User: My target is a PIN domain-containing protein from Cyanophyceae: MNPVFVDTFYWIALANPRDAWHVRTQEIHKSLMQTKLITTDEVLTEFVNYFSTAGRYTRSGIYQLAQSILQNDRVQVIPQTRESFLGGLTLYSQRFDKGYSLTDCISMQTMSQLEIIGGY

My starting design is an 87-residue minibinder: NMTKAELAQVYFELSFAEIIYGILQEFLKEMQNLLKNATGDDEEIADLKDFIKGLEGQVKMAKDMVEYLEKLKKKGDAEAAAEAAAN

Predicted complex (target, then binder):
């Protein structure tokens, strides 16, 4: 299995037809593996929040999309925990030299813990 | 002709593209169901219709990518089989 981490920006682009960030083309030079998408509760929270000011039908559709992601056998959503929050916050405090959000730090720590190399 | 590494990448990309296509198809189905049952002012319904039109385009793009990668995979599999037969 070749897990691929998917962050907030990719989910937003996928859900938003007005965004120029359509499904992106990948370079054809990596090893063969069956793909499983990895994301987090924190990433999904940011994704859904991005549409908070959208019309009610868009917000309803985004709700349904989030449920579909949570139920998809090819997608693993890592649950939010106290540990993920505090670990992310520690990494955040170590990288004030970078423009990482707390969610970025949680995502990076999750990728490290799961030994995930590739991301979207 | 494709190398083993290139063929492996084609398998990876096809698997990823298939997941994305499936998610988008399901999303389109849900948005179409919302439109079918929609009540509201004309602007809200028009916005939903415009959203669905854009999403249909994204679904088509994802389908085209799957089909392209399926062709590449078929080509690479055939080349690998021919190479194995020739030693």
């Amino acid at each position: 299995m070749n897990p691929v981490f998917v962050d907030t920006f990719y989910w937003i682009a996928l859900a938003n037809p007005r965004d120029a960030w359509h499904v992106r083309t990948q370079e054809i030079h990596k090893s063969l593996m069956q793909t499983k998408l990895i994301t987090t509760d924190e990433v999904l929270t940011e994704f859904v929040n991005y549409f908070s000011t959208a019309g009610r039908y868009t917000r309803s559709g985004i709700y349904q999309l989030a449920q579909s992601i949570l139920q998809n056998d090819r997608v693993q959503v890592i649950p939010q925990t106290r540990e993920s929050f505090l670990g992310g916050l520690t990494l955040y405090s170590q990288r004030f030299d970078k423009g990482y959000s707390l969610t970025d730090c949680i995502s990076m720590q999750t990728m490290s813990q799961l030994e995930i190399i590739g991301g979207y | 002709n494709m190398t083993k590494a290139e063929l492996a990448q084609v398998y990876f990309e096809l698997s990823f593209a298939e997941i994305i296509y499936g998610i988008l198809q399901e999303f389109l189905k849900e948005m179409q169901n919302l439109l079918k049952n929609a009540t509201g002012d004309d602007e809200e319904i028009a916005d939903l219709k415009d959203f669905i039109k854009g999403l249909e385009g994204q679904v088509k793009m994802a389908k085209d990518m799957v089909e392209y990668l399926e062709k590449l995979k078929k080509k690479g599999d055939a080349e690998a089989a021919a190479e194995a037969a020739a030693n």

How does it sit on the target?

Advisor: The binder's first helix makes most of the contacts, running from target Leu32 and Thr35, past Trp11 and Leu14, to Ser60 and Gly61. The following loop meets target Tyr57, and the second helix returns past target Arg56 and Pro17. All structures and outcomes here are computed predictions, untested by experiment.

User: What does p.Glu26Gln do to the binder?

Advisor: Glu26, in the first helix, only grazes target Ser68. The design scores level with the start, which remains the current lead. Glutamine grazes the same serine, so the charge seems to matter little.

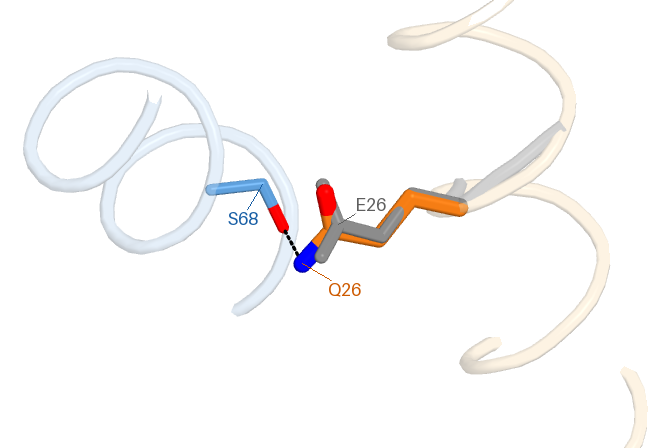
Binder p.Glu26Gln is shown by target Ser68, with the old side chain gray, the new one orange and target residues blue. Dashes in these pictures mark polar contacts in a single prediction; some don't hold up in repeat predictions, and the text doesn't count them.

User: And p.Tyr11Leu?

Advisor: Tyr11, early in that helix, rests on target Leu32. Predicted affinity is about unchanged, so the lead stays. Leucine merely brushes target Ser31, suggesting that the ring's contact is dispensable.

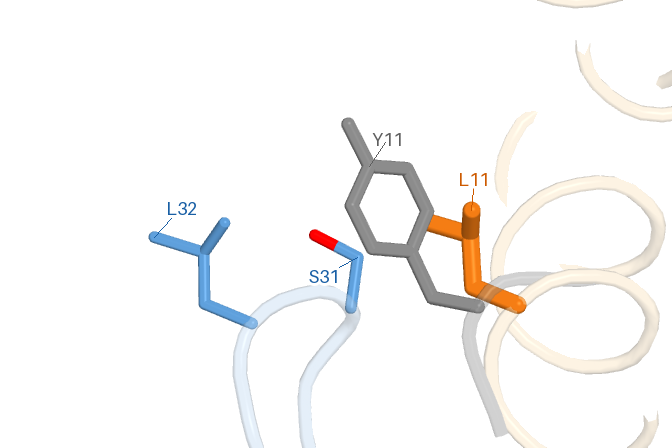
Binder p.Tyr11Leu is shown with target Ser31 and Leu32.

User: What about p.Ser15Lys?

Advisor: First-helix Ser15 hydrogen-bonds to target Arg74 and the backbone of Thr35. This design is predicted to bind more weakly than the lead. Its pose is uncertain, but a long, positive side chain may fit poorly in a serine's space beside an arginine.

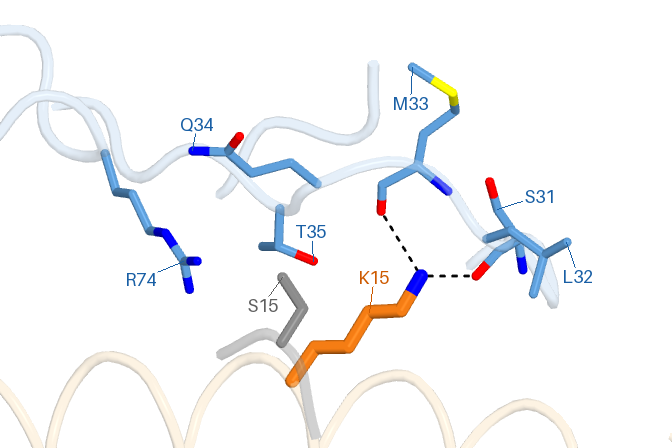
Binder p.Ser15Lys is shown with target Ser31 through Thr35 and Arg74.

User: How does p.Leu34Ile fare?

Advisor: Leu34, late in the first helix, lies against target Ser60. The design scores above the start and becomes the current lead. Isoleucine keeps that contact and adds target Tyr57, so its branching probably fits better against the aromatic ring. The binder's loop also gains a backbone hydrogen bond to target Tyr57 and loses one to Arg56.

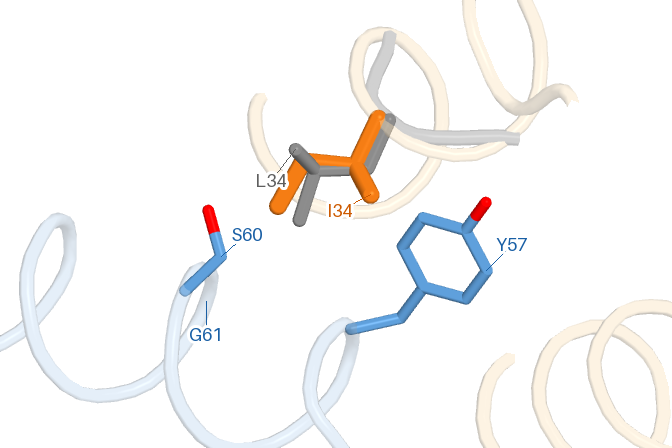
Binder p.Leu34Ile is shown with target Tyr57, Ser60 and Gly61.

User: On that lead, what does p.Tyr11Arg do?

Advisor: Here Tyr11 only skims target Leu32 and Met33. The mutation is predicted to be harmless, but is not kept. Arginine also skims Leu32, and with leucine tolerated too, this position looks permissive.

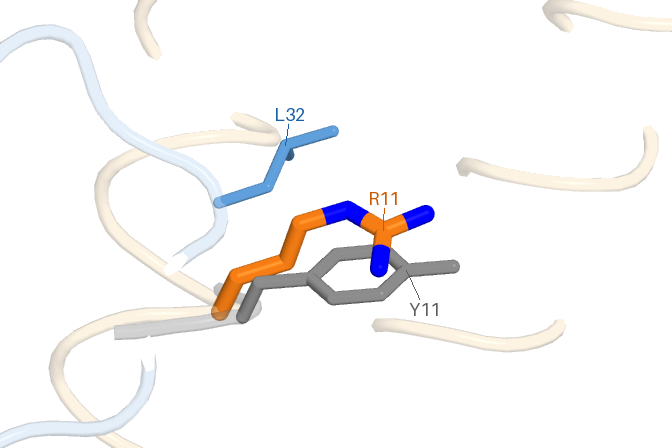
Binder p.Tyr11Arg is shown beside target Leu32.

User: And p.Gln9Ile?

Advisor: Gln9, in the first helix, lightly touches the target from Ile28 to Leu32. The design scores about the same as the lead, which stands. Isoleucine settles against target Ile28, apparently for no net benefit.

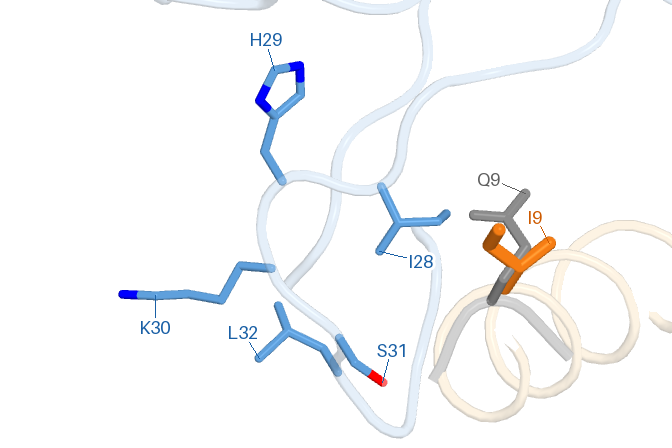
Binder p.Gln9Ile is shown with target Ile28 through Leu32.

User: What happens with p.Leu7Phe?

Advisor: First-helix Leu7 has no consistent target contact. Predicted affinity hardly moves, and leucine stays. The larger ring just reaches target Leu32, probably burying too little surface to matter.

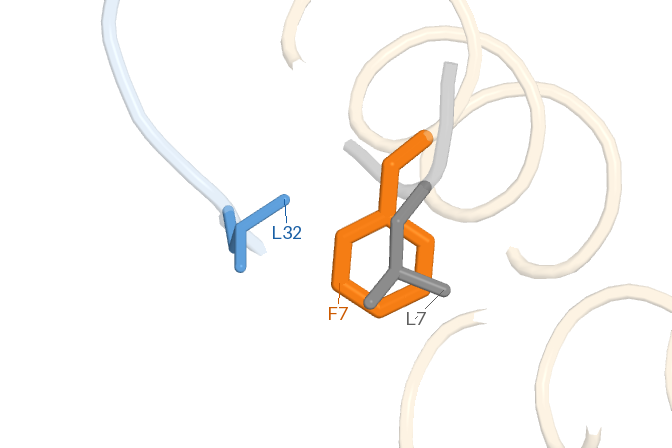
Binder p.Leu7Phe is shown near target Leu32.

User: How about p.Ile19Asp?

Advisor: Ile19, midway along the first helix, nestles against target Thr35, Leu37 and Arg74. The mutation is predicted to be harmful. Aspartate forms a hydrogen bond to Thr35 and a salt bridge with Arg74, but loses Leu37. Those polar bonds probably fail to repay the lost hydrophobic packing and the cost of stripping water from a charge.

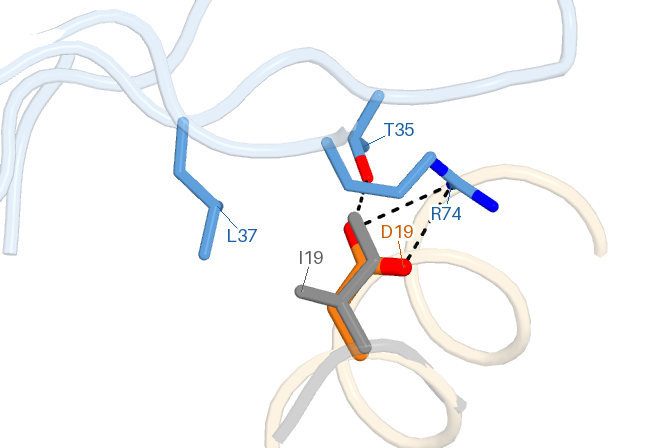
Binder p.Ile19Asp is shown with target Thr35, Leu37 and Arg74.

User: And p.Ile23Arg?

Advisor: One turn along, Ile23 sits against target Trp11. This design scores far below the lead. No reliable pose emerges, though a long, charged side chain plausibly cannot fit this largely hydrophobic patch.

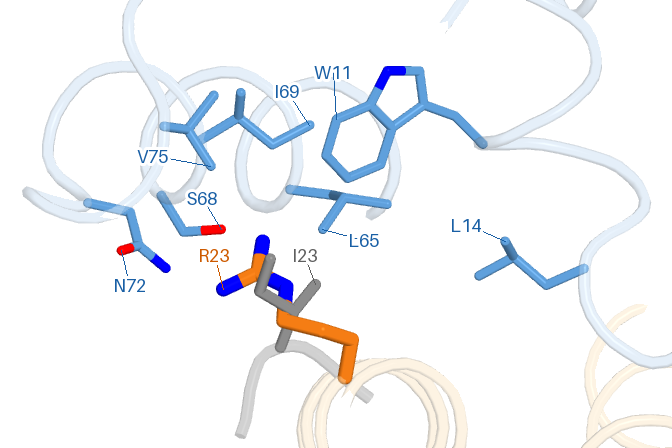
Binder p.Ile23Arg is shown among target residues including Trp11, Leu14, Leu65 and Ile69.

User: What does p.Ala8Leu do?

Advisor: Ala8, early in the first helix, makes glancing contact with target Ser31. The design is predicted to bind about as tightly as the lead and is not adopted. Leucine only brushes target Ile28, so the extra bulk seems to find no pocket.

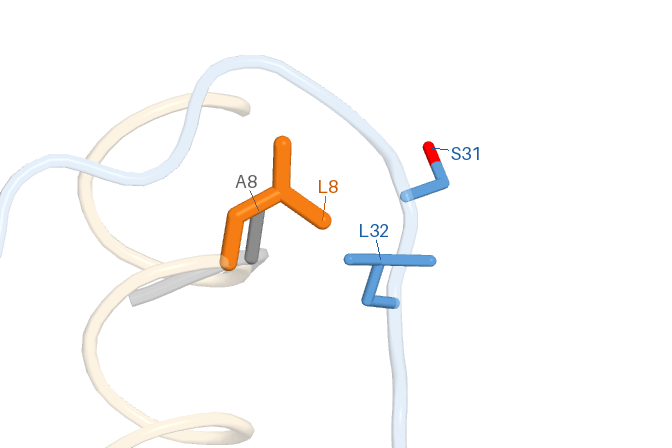
Binder p.Ala8Leu is shown with target Ser31 and Leu32.

User: What about p.Glu44Lys, in the second helix?

Advisor: Glu44 forms a salt bridge with target Arg56 and leans on Tyr57. Predicted affinity is far lower than the lead's. The new contacts cannot be assigned with confidence, but reversing the charge likely turns attraction to Arg56 into repulsion.

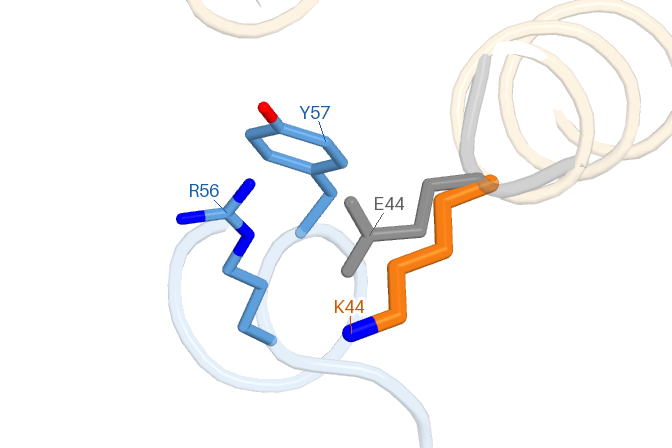
Binder p.Glu44Lys is laid onto the earlier design's pose beside target Arg56 and Tyr57.

User: And p.Gln58Arg?

Advisor: Second-helix Gln58 hydrogen-bonds to the backbone of target Ala13 and Leu14 and touches Pro17. This design is predicted to bind more tightly and becomes the current lead. Arginine retains those contacts, adds backbone bonds to target Asn16 and Asp19, and lies against Trp21. Its reach and multiple hydrogen-bond donors probably suit the carbonyls exposed where the target's helix turns into a loop.

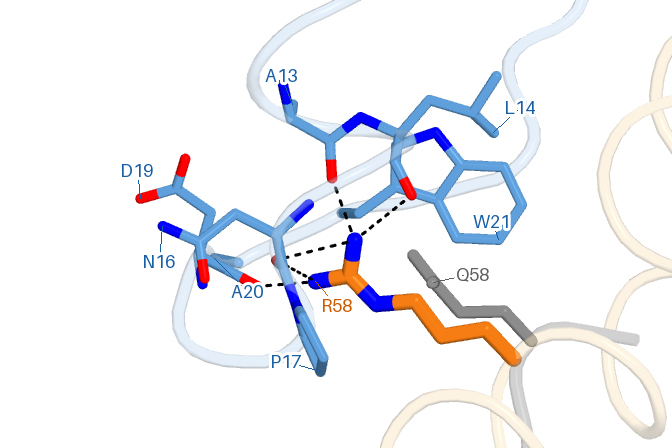
Binder p.Gln58Arg is shown with target residues including Ala13, Leu14, Asn16, Asp19 and Trp21.

User: How does p.Ser15Arg compare with that lead?

Advisor: Ser15 tucks against target Thr35, hydrogen-bonding to its backbone and side chain and to Arg74. The design scores below the lead. Arginine loses those bonds and scarcely reaches Thr35. Together with the lysine result, this suggests a site suited to a small polar residue.

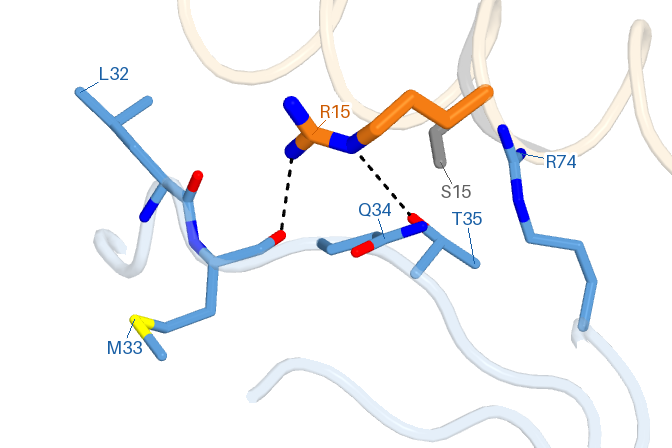
Binder p.Ser15Arg is shown with target Leu32 through Thr35 and Arg74.

User: What happens with p.Phe27His?

Advisor: Phe27, in the first helix, presses against target Ala15, Gly61 and Leu65. The mutation is predicted to be very harmful. There is no trustworthy pose to inspect, but a smaller, more polar ring probably matches this nonpolar surface poorly.

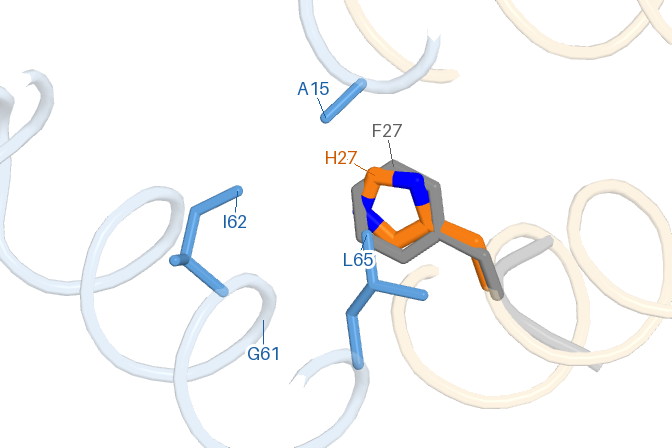
Binder p.Phe27His is laid onto the earlier design's pose with target Ala15, Gly61, Ile62 and Leu65.

User: And p.Met65Glu?

Advisor: Binder Met65, in the second helix, contacts target Val23. Predicted affinity is higher, making this design the current lead. Glutamate keeps Val23 and adds packing and a salt bridge with target Arg24, the likely source of the gain. Farther away, binder Gln9 also changes its backbone hydrogen-bond partners, which may contribute.

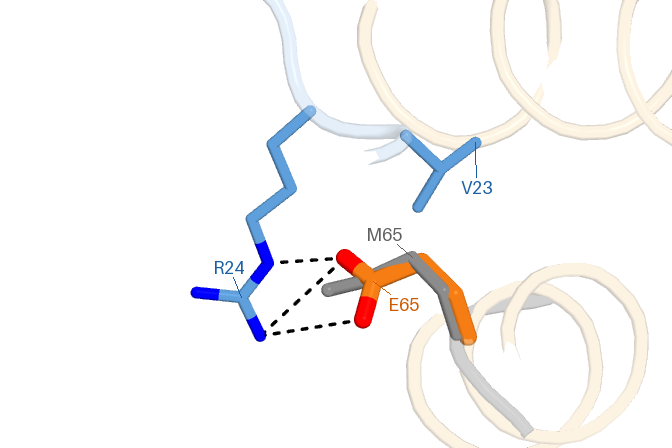
Binder p.Met65Glu is shown with target Val23 and Arg24.

User: How about p.Phe27Trp?

Advisor: Phe27 still rests on target Ala15, Gly61 and Leu65. The design is predicted to bind far more weakly than the lead. Tryptophan keeps Ala15 and Leu65 and hydrogen-bonds to the Gly61 backbone, while binder Gln9 loses its bonds to the target's backbone. These contacts do not fully explain so large a drop, though the bulkier ring may displace the helix.

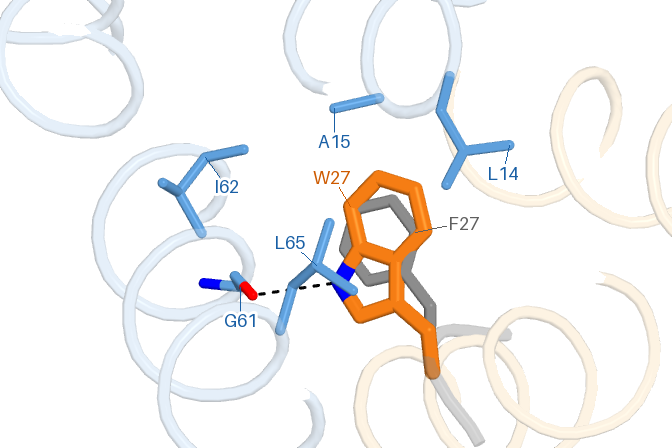
Binder p.Phe27Trp is shown with target residues including Ala15, Gly61 and Leu65.

User: What does p.Arg58Lys do?

Advisor: Arg58 bonds to the backbone of target Ala13, Leu14, Asn16 and Asp19 and lies against Pro17 and Trp21. The design scores about level with the lead, so arginine stays. Lysine keeps the packing and the bonds to Ala13 and Asn16, suggesting that either long, positive side chain serves.

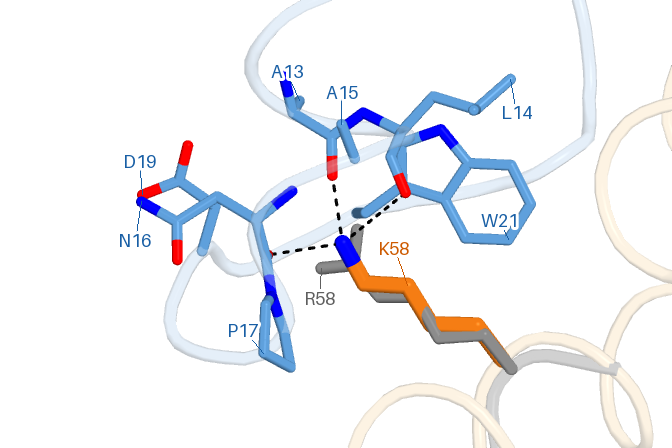
Binder p.Arg58Lys is shown with target Ala13 through Pro17, Asp19 and Trp21.

User: Which design comes out best overall?

Advisor: The design carrying p.Leu34Ile + p.Gln58Arg + p.Met65Glu has a confidently modelled interface and is predicted to bind far more tightly than the start. Its sequence is: NMTKAELAQVYFELSFAEIIYGILQEFLKEMQNILKNATGDDEEIADLKDFIKGLEGRVKMAKDEVEYLEKLKKKGDAEAAAEAAAN

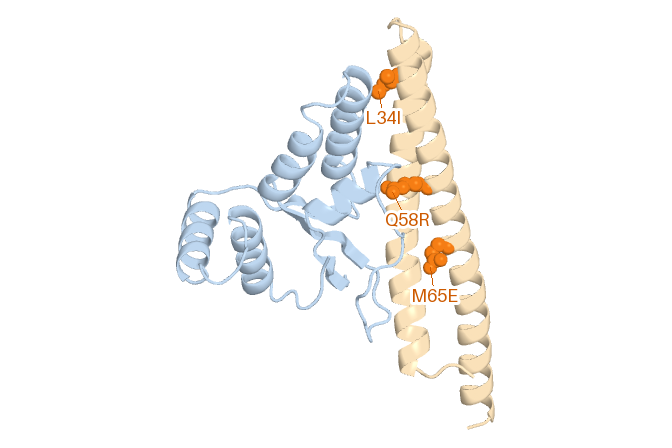
The final complex is shown with the target pale blue, the binder pale orange and side chains that differ from the start as orange spheres.

User: What does this target want from a binder?

Advisor: Along the binder's first helix, the predictions favor a closely fitted hydrophobic stripe: Ile19 against target Leu37, Ile23 against target Trp11, Phe27 over target Gly61 and Leu65, and Ile34 against target Tyr57. Beside it, they favor a small hydrogen-bonding residue, Ser15, by target Thr35 and Arg74.

On the second helix, they favor glutamates at positions 44 and 65, paired with target Arg56 and Arg24, and arginine or lysine at 58 to meet the target's backbone. Binder positions 7, 8, 9, 11 and 26 appear indifferent to the substitutions tried.

The predictions argue against charged residues at binder positions 19 and 23, long positive side chains at 15, charge reversal at 44, and a bulkier or more polar ring at 27, even when the replacement brings a new hydrogen bond or salt bridge.